# A nanobody on the strands of a cupin domain

The surface covered by this nanobody (VHH) was a patch of β-strands and adjoining loops on a cupin type-2 domain-containing protein from Alphaproteobacteria. Glutamates lay there among hydrophobic, small polar and basic side chains.

Target sequence: MIKHFPEVQADPGVTRQVLSDSPDLMVVAFRFQAEGAEGKLHKHPHVQSTYVESGHFVFSVDGKSFEVSPGESFVIPSNAVHGCKCLEPGILIDTFAPRRDDFLMSNP

Starting nanobody sequence: EVKLVESGGGLVQPGGSLRLSCAASGSNFSSLGFGWYRQTPGKQRDLVADISRGGVTFYGDSVKGRFTISRDNTKNTVYLQMNSLKPEDTAVYYCYGRRSGRPKYWGQGTQVTVSS

Computed backbone of the complex, before any changes:
Amino acid sequence: MIKHFPEVQADPGVTRQVLSDSPDLMVVAFRFQAEGAEGKLHKHPHVQSTYVESGHFVFSVDGKSFEVSPGESFVIPSNAVHGCKCLEPGILIDTFAPRRDDFLMSNP
Amino acid sequence: EVKLVESGGGLVQPGGSLRLSCAASGSNFSSLGFGWYRQTPGKQRDLVADISRGGVTFYGDSVKGRFTISRDNTKNTVYLQMNSLKPEDTAVYYCYGRRSGRPKYWGQGTQVTVSS
Repeated sequence: MIKHFPEVQADPGVTRQVLSDSPDLMVVAFRFQAEGAEGKLHKHPHVQSTYVESGHFVFSVDGKSFEVSPGESFVIPSNAVHGCKCLEPGILIDTFAPRRDDFLMSNP
Repeated sequence: EVKLVESGGGLVQPGGSLRLSCAASGSNFSSLGFGWYRQTPGKQRDLVADISRGGVTFYGDSVKGRFTISRDNTKNTVYLQMNSLKPEDTAVYYCYGRRSGRPKYWGQGTQVTVSS
């Protein structure tokens, strides 16, 4: 059965939407709506796999930077400090393991 | 197809400046993003700078404040102004071009050597 989750404001120019979840993993769409929009530097214990559905981005992961194009994917290890900058509007599909419970708060 | 040719590399003293150029031919220049990687033997490539087709820039932490990427759509050329050069900046510098959601194109590289 497909669950429907709301699109929620994240960082300026960025929205997020849970696409699917279980206790063991969650898939989230992050939609970057403008050049220069940023996913702010942060960390979390969840391992993250990021897939570039569309657009173009630069990521920083533990101080190392690289650019990514559609169809590419990479893993961000647990507690690695990471962020990104949107160079061309597009969508990142992030998978978290375990589930990001903070994205399921009662008032999303 | 897009062909990229770098120029402007050379030997320079620490604290000096160089300006790299990347001339593009073949495709519509204004529809592409561009950037620079550098390669030191035995090390992974280091993203130096990127400029989007809309002019949004990115700089690697080790060069921020010292390097400036720019583009001139009338000359189909991308520039990397490198100031306050350090021995650690010694590398082969590769220009790349990218289409939205499409393969990247690479130049052959130009050597920059920072040595006293």

All structures and binding effects described here came from evaluating computer-built interfaces, and none was measured. Residues are numbered sequentially along each chain, not by an antibody scheme.

At the start, the binder's CDR2 loop lay against target Glu35, Val58, Ser65, Lys85 and Leu87. Its framework residues Tyr37 and Leu47 covered the target strand from Ser65 to Glu67. In CDR3, Arg98 paired with target Glu88, and Lys104 with target Glu67 and Glu72. Each step was made on the running best and compared with it.

## Step 1: Positions 54 and 56

Arginine in place of Gly54 and tryptophan in place of Val56 together lowered predicted affinity. Binder Gly54 had only grazed target Glu35, while Val56 had rested against target Glu35 and Leu87. The variant could not be placed reliably on the target. The added bulk may have crowded this edge of the interface, but neither substitution could be blamed alone. The starting design remained the running best.

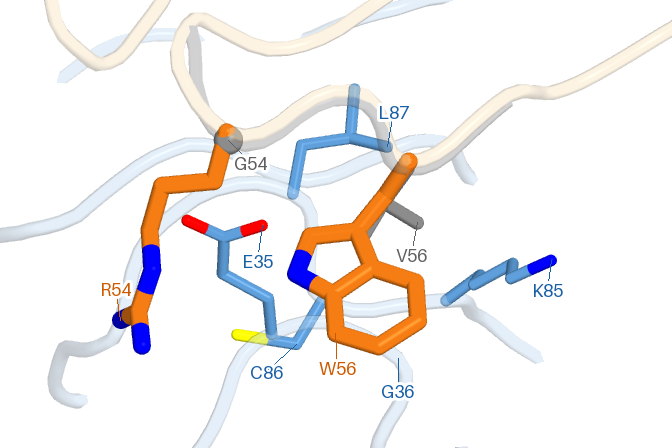
Arginine in place of Gly54 and tryptophan in place of Val56, laid onto the earlier pose near target Glu35, Lys85 and Leu87, with old side chains gray, new ones orange and target residues blue. In every panel, a dashed line is a polar contact in that particular model; the text goes by what most predictions agree on, which may be fewer bonds.

## Step 2: Position 101

With tyrosine in place of Gly101, computed binding went down. The glycine, in CDR3, had made only glancing contact with target Pro70. Modelling gave no dependable arrangement for the variant, so the contacts did not explain the loss, and the substitution was set aside.

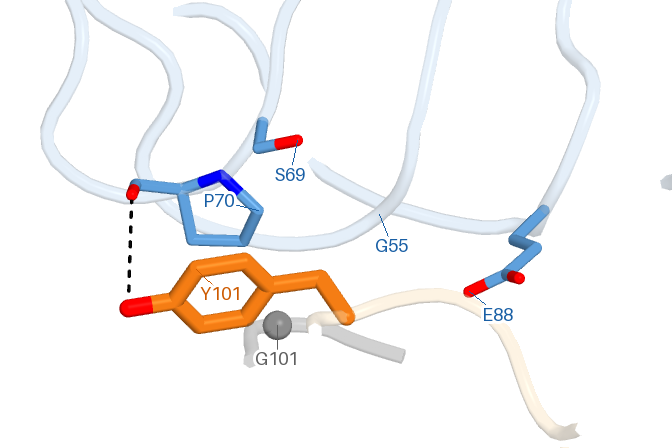
Tyrosine in place of Gly101, with target Gly55, Ser69, Pro70 and Glu88.

## Step 3: Positions 50 and 101

Serine in place of Asp50, combined with tyrosine in place of Gly101, was predicted to weaken binding. Binder Asp50 had lain against target Leu87, and serine shortened the side chain and removed its charge. The complex was again uncertain, leaving the serine's own effect unclear. The starting design was kept.

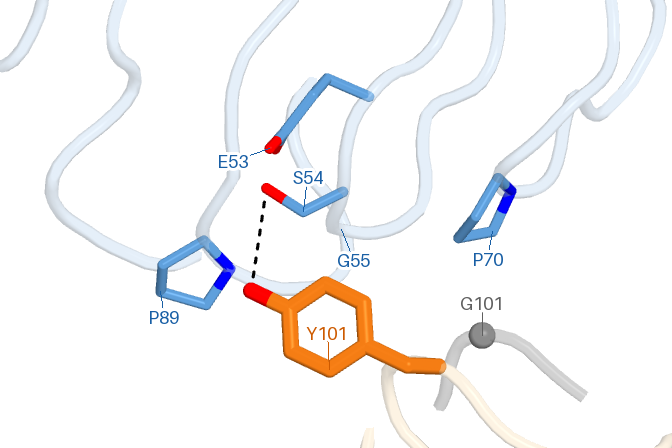
Tyrosine in place of Gly101 in the double variant, with target Glu53, Ser54, Gly55, Pro70 and Pro89.

## Step 4: Position 58

Tryptophan in place of Phe58 increased predicted affinity. The phenylalanine, in CDR2, had covered target Val58 and Ser65. Tryptophan kept those contacts and also reached target Lys85 and Leu87. Its larger ring system probably suited the nonpolar surface formed by valine, leucine and the hydrocarbon stem of lysine. This variant became the running best.

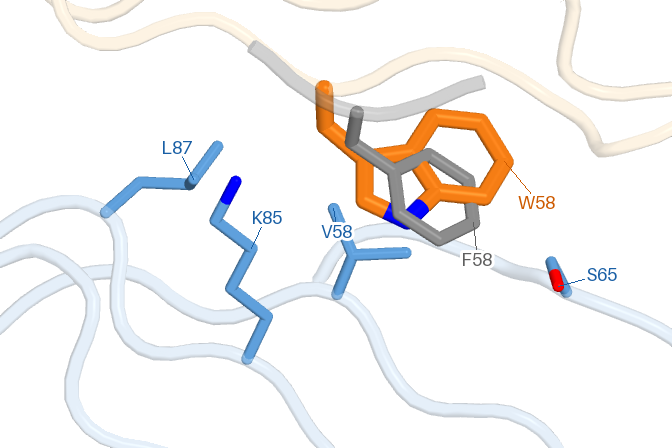
Tryptophan in place of binder Phe58, with target Val58, Ser65, Lys85 and Leu87.

## Step 5: Position 104

With threonine in place of Lys104, predicted affinity was far lower. The lysine had formed salt bridges with target Glu67 and Glu72, and without it the binder found no well-defined position. Threonine is short and neutral, so the likely cause was the loss of a positive charge able to reach those carboxylates. Lys104 stayed.

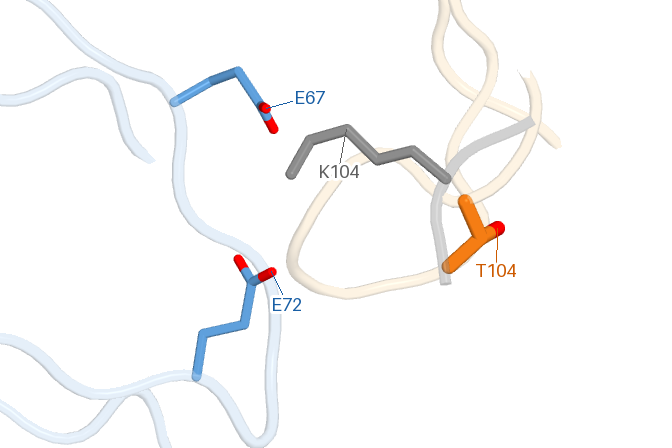
Threonine in place of Lys104, superimposed on the earlier pose beside target Glu67 and Glu72.

## Step 6: Positions 53 and 96

Serine in place of Arg53 and phenylalanine in place of Tyr96 sent computed binding sharply down. Binder Arg53 had made a backbone hydrogen bond to target Glu88, and Tyr96 had leaned on target Glu67. No trustworthy complex emerged. Each substitution removed a charged or polar group near a glutamate, and this step could not separate their effects. Both were discarded.

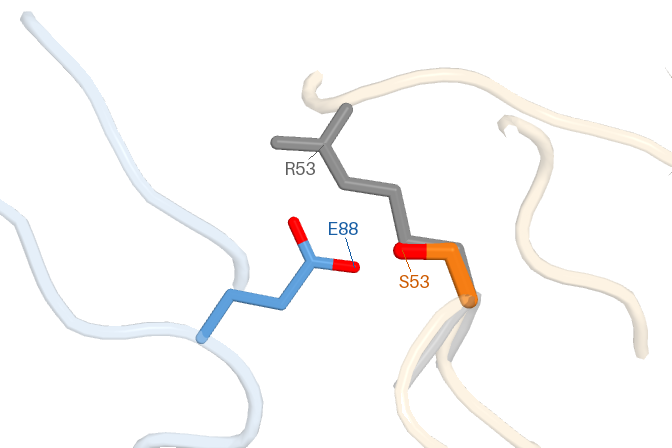
Serine in place of Arg53, laid onto the earlier pose next to target Glu88.

## Step 7: Position 104

Arginine in place of Lys104 was predicted to strengthen binding. The salt bridges to target Glu67 and Glu72 survived, and the arginine added hydrogen bonds to target Ser69 and to the backbone of target Glu67. A guanidinium group has the same charge as lysine's amine but spreads its hydrogen-bond donors over a broad, flat tip, which plausibly let it engage more of this strand. Arg104 joined Trp58 in the running best.

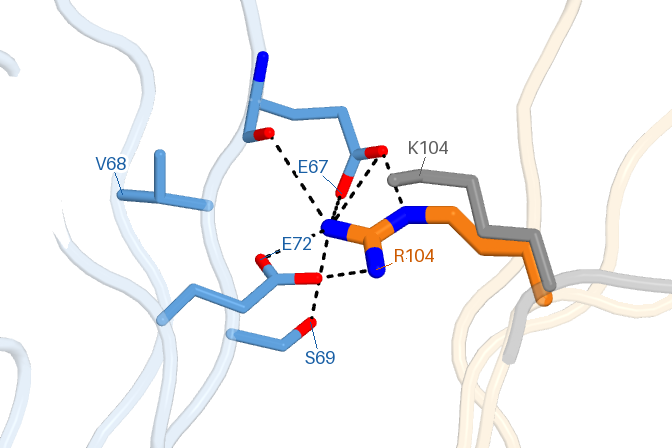
Arginine in place of Lys104, with target Glu67, Val68, Ser69 and Glu72.

## Step 8: Positions 50 and 104

With serine in place of Asp50 and proline in place of Arg104, predicted affinity decreased. Binder Asp50 had touched target Leu87 and sat close to the like charge of target Glu67. Serine instead hydrogen-bonded to that glutamate, as did binder Tyr96. Proline, however, kept none of the arginine's contacts. Farther off, binder Trp58 lost target Leu87, and binder Arg98 lost its hydrogen bond to target His56 and its salt bridge to target Glu88.

These losses seemed to outweigh any relief of charge repulsion, although neither substitution was tested alone. The running best was unchanged.

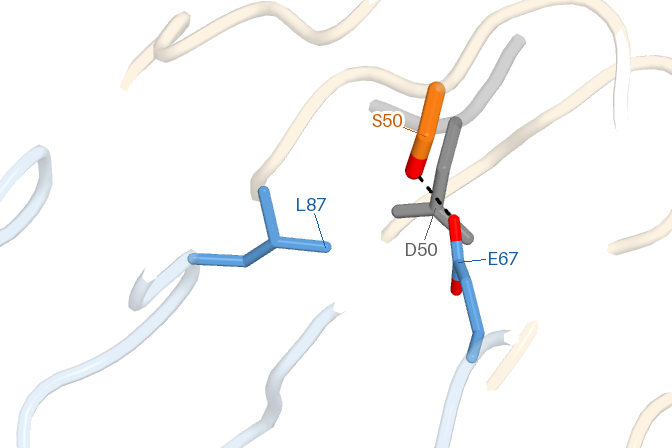
Serine in place of Asp50, with target Glu67 and Leu87.

## Step 9: Position 52

Isoleucine in place of Ser52 made predicted affinity much lower. The serine, in CDR2, had nestled against target Leu87 and Glu88, whereas the variant had no reliable placement. A nearby leucine does not guarantee room for a hydrophobic partner, and the branched isoleucine may simply not have fitted. Serine was retained.

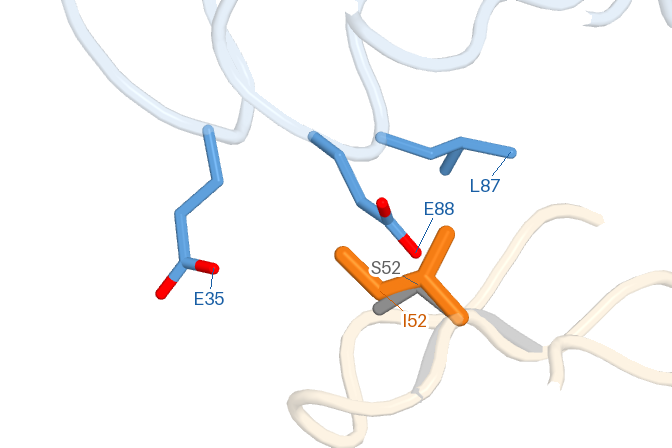
Isoleucine in place of Ser52, overlaid on the earlier pose with target Glu35, Leu87 and Glu88.

## Step 10: Position 52

Aspartate in place of Ser52 was predicted to weaken binding greatly. Where serine had met target Leu87 and Glu88, no new contacts could be assigned with confidence. Like isoleucine, aspartate is larger than serine, so tight space could account for both results. Its negative charge beside target Glu88 may have added a further penalty, and it was not carried forward.

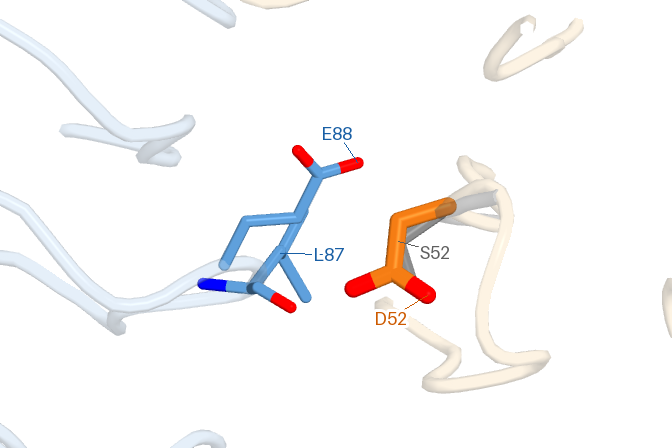
Aspartate in place of Ser52, laid onto the earlier pose with target Leu87 and Glu88.

## Step 11: Position 101

Tyrosine in place of Gly101, now in a binder carrying Trp58 and Arg104, made computed binding go up. Glycine had scarcely reached target Pro70. Tyrosine lay against target Pro70 and Gly71, hydrogen-bonded to the backbone of target Glu53, and formed a main-chain hydrogen bond with the backbone of Pro70. Binder Asp50 also gained a hydrogen bond to target His56.

The same substitution had lowered predicted affinity in step 2, so its effect depended on the rest of the binder. Perhaps Trp58 and Arg104 held the nanobody in a position from which the ring could settle onto the target loop. Tyr101 entered the running best.

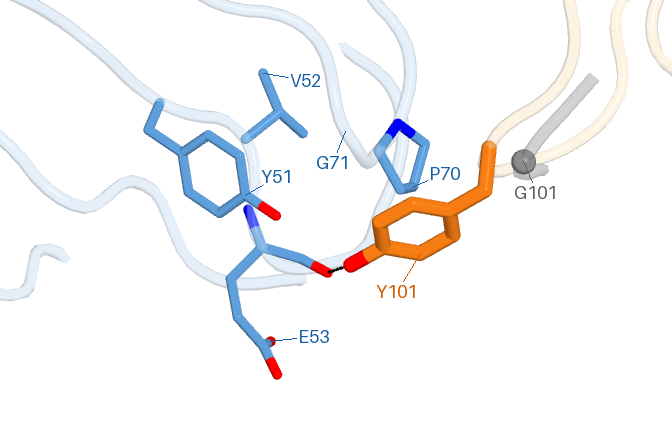
Tyrosine in place of Gly101, with target Tyr51, Val52, Glu53, Pro70 and Gly71.

## Step 12: Position 96

Phenylalanine in place of Tyr96 left predicted affinity about the same. Either ring rested on target Glu67, suggesting that the hydroxyl contributed little. Binder Arg98 lost its salt bridge to target Glu88 at no evident cost. The result pointed to the loss of binder Arg53 as the likelier problem in step 6, though the background had since changed. The running best kept Tyr96.

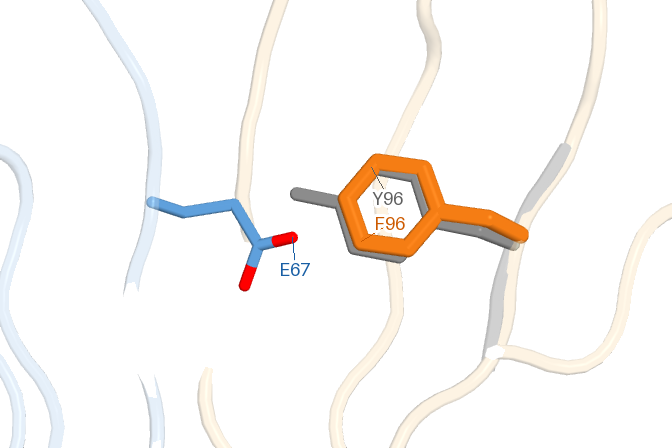
Phenylalanine in place of Tyr96, with target Glu67.

## Step 13: Position 58

With tyrosine in place of Trp58, predicted affinity decreased steeply. Tryptophan had spanned target Val58, Ser65, Lys85 and Leu87, and the tyrosine variant gave no convincing complex. Together with step 4, this suggested that a single aromatic ring covered the patch less well than an indole. Tyrosine's hydroxyl may also have been poorly accommodated there. Trp58 was kept.

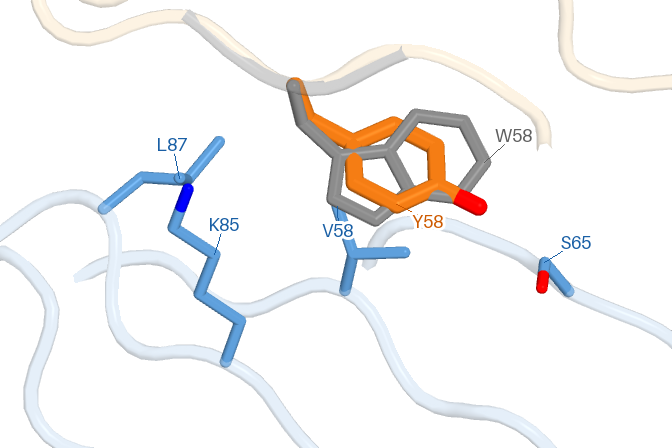
Tyrosine in place of binder Trp58, superimposed on the earlier pose with target Val58, Ser65, Lys85 and Leu87.

## Step 14: Positions 52 and 53

Aspartate in place of Ser52 and glutamate in place of Arg53 drove computed binding far down. Both original residues had contacted target Glu88, the arginine through a salt bridge and a backbone hydrogen bond. The variant's position was unresolved, but repulsion between the new carboxylates and that glutamate was a reasonable explanation. Because the aspartate alone had already been costly, the share due to position 53 was unknown. Neither substitution was adopted.

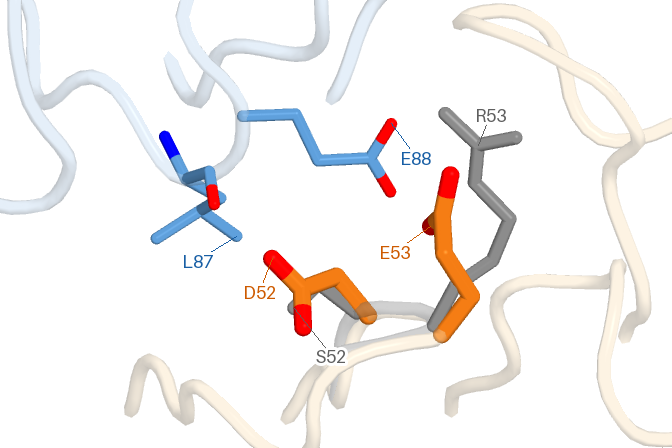
Aspartate in place of Ser52 and glutamate in place of Arg53, laid onto the earlier pose with target Leu87 and Glu88.

## Step 15: Position 53

Tyrosine in place of Arg53 was predicted to weaken binding severely. The arginine's links to target Glu88 disappeared, and tyrosine found no lasting partner. The binder shifted, losing the backbone hydrogen bond from its Thr57 to target Lys85 and the salt bridge from its Arg98 to target Glu67. Arg53 therefore appeared to help align the whole interface, and it stayed in the running best.

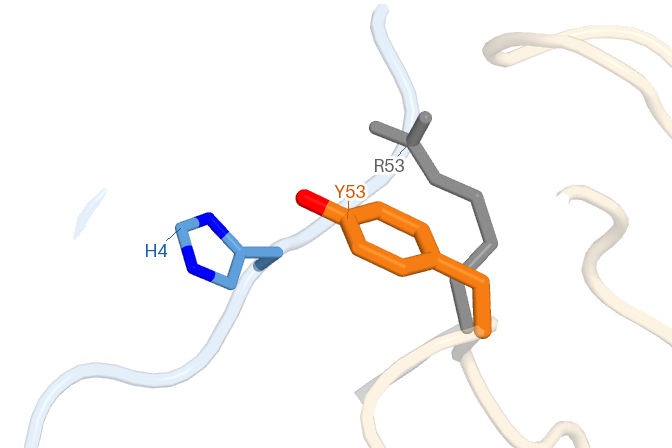
Tyrosine in place of Arg53, with the old binder laid onto the new pose and target His4 drawn.

## Step 16: Positions 33 and 56

With proline in place of Gly33 and serine in place of Val56, predicted affinity was higher. Gly33, in CDR1, had made no consistent contact, whereas proline sat against target His56. Serine kept the valine's contacts with target Glu35 and Leu87. Binder Tyr37 gained a hydrogen bond to target Glu67, and binder Asp50 and Arg53 settled against target His56 and Glu88, respectively. Meanwhile, binder Arg98 let go of His56 and Glu88.

Proline may have supplied a compact packing surface and a stiffer backbone, and serine may have been a better neighbour for a glutamate. Credit could not be divided between them, and both were carried forward.

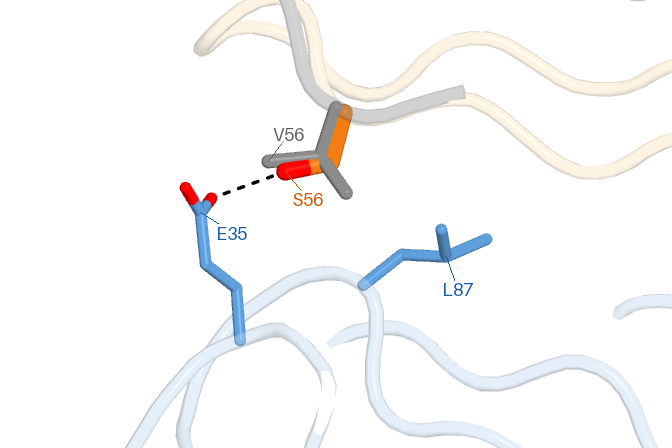
Serine in place of Val56, with target Glu35 and Leu87.

## Step 17: Position 104

Histidine in place of Arg104 caused a large decrease in predicted affinity. Arginine had lain along target Glu67, salt-bridging its side chain and hydrogen-bonding to its backbone. Histidine held no persistent contact, and the binder took up a different pose. Being shorter and mostly uncharged at neutral pH, it probably lacked the necessary reach and charge, as had threonine and proline. Arg104 remained.

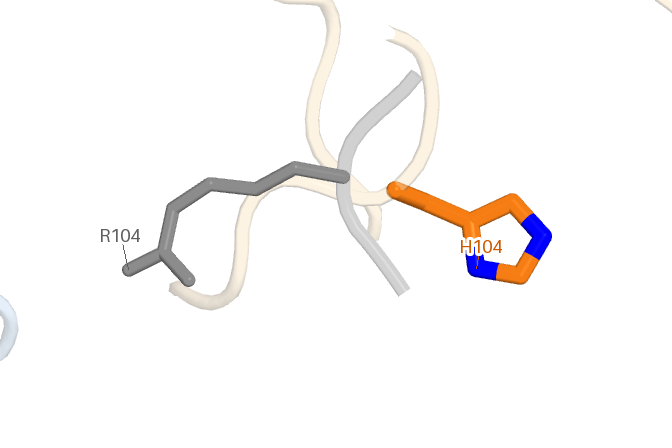
Histidine in place of Arg104, with the old binder laid onto the new pose and no target residue near enough to draw.

## Step 18: Position 52

With phenylalanine in place of Ser52, computed binding went down by a wide margin. The serine's fit against target Leu87 and Glu88 gave way to an uncertain complex. Aliphatic, acidic and aromatic replacements had now all fared poorly, and their greater size was the simplest shared explanation. Serine was kept.

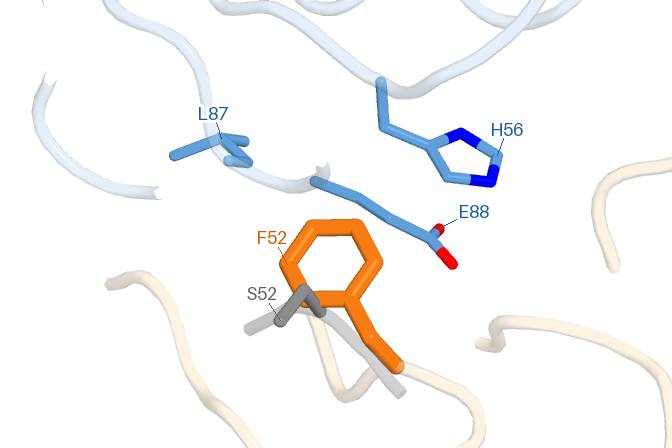
Phenylalanine in place of Ser52, with target His56, Leu87 and Glu88.

## The final design

The overall best was the design from step 16, which differed from the start by Pro33, Ser56, Trp58, Tyr101 and Arg104. Its predicted affinity was far higher than that of the starting nanobody, and its interface was modelled with confidence.

Final nanobody sequence: EVKLVESGGGLVQPGGSLRLSCAASGSNFSSLPFGWYRQTPGKQRDLVADISRGGSTWYGDSVKGRFTISRDNTKNTVYLQMNSLKPEDTAVYYCYGRRSYRPRYWGQGTQVTVSS

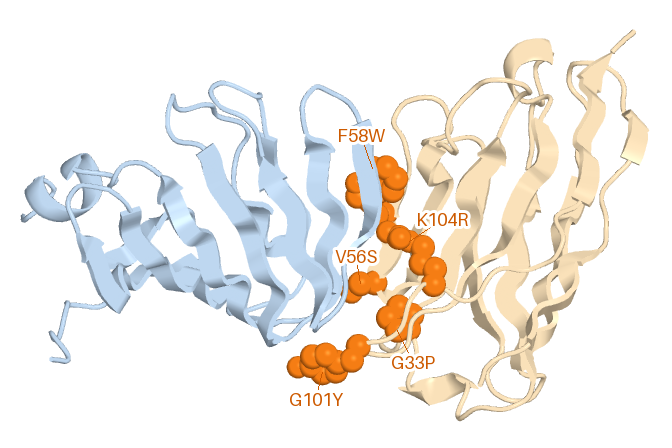
The whole final complex, with the target pale blue, the binder pale orange and the side chains that differ from the start as orange spheres.

## What this target wanted from a binder

The predictions favored long, positively charged side chains facing the target's glutamates. In the final model, binder Arg53 paired with target Glu88, Arg104 with target Glu67, and Arg98, which was never varied, with target Glu67 and Glu72. At position 104, arginine was preferred even over lysine.

They also favored matching side-chain size to the local surface. Binder position 58 did best with a broad tryptophan across target Val58, Ser65, Lys85 and Leu87, and position 52 with a small serine against target Leu87 and Glu88. Tyrosine at 101 suited target Pro70 and Gly71, but only once Trp58 and Arg104 were present. Proline at 33 and serine at 56 were favored as a pair, and either tyrosine or phenylalanine served at 96. The binder's framework completed the interface, with Tyr37 and Leu47 along the strand bearing target Glu67, and Asp46 paired with target Lys64.

The changes to avoid, by these predictions, were removing the positive charge at binder positions 53 or 104, putting a larger or acidic residue at 52, reducing 58 to a single ring, and adding bulk at 54 and 56 together.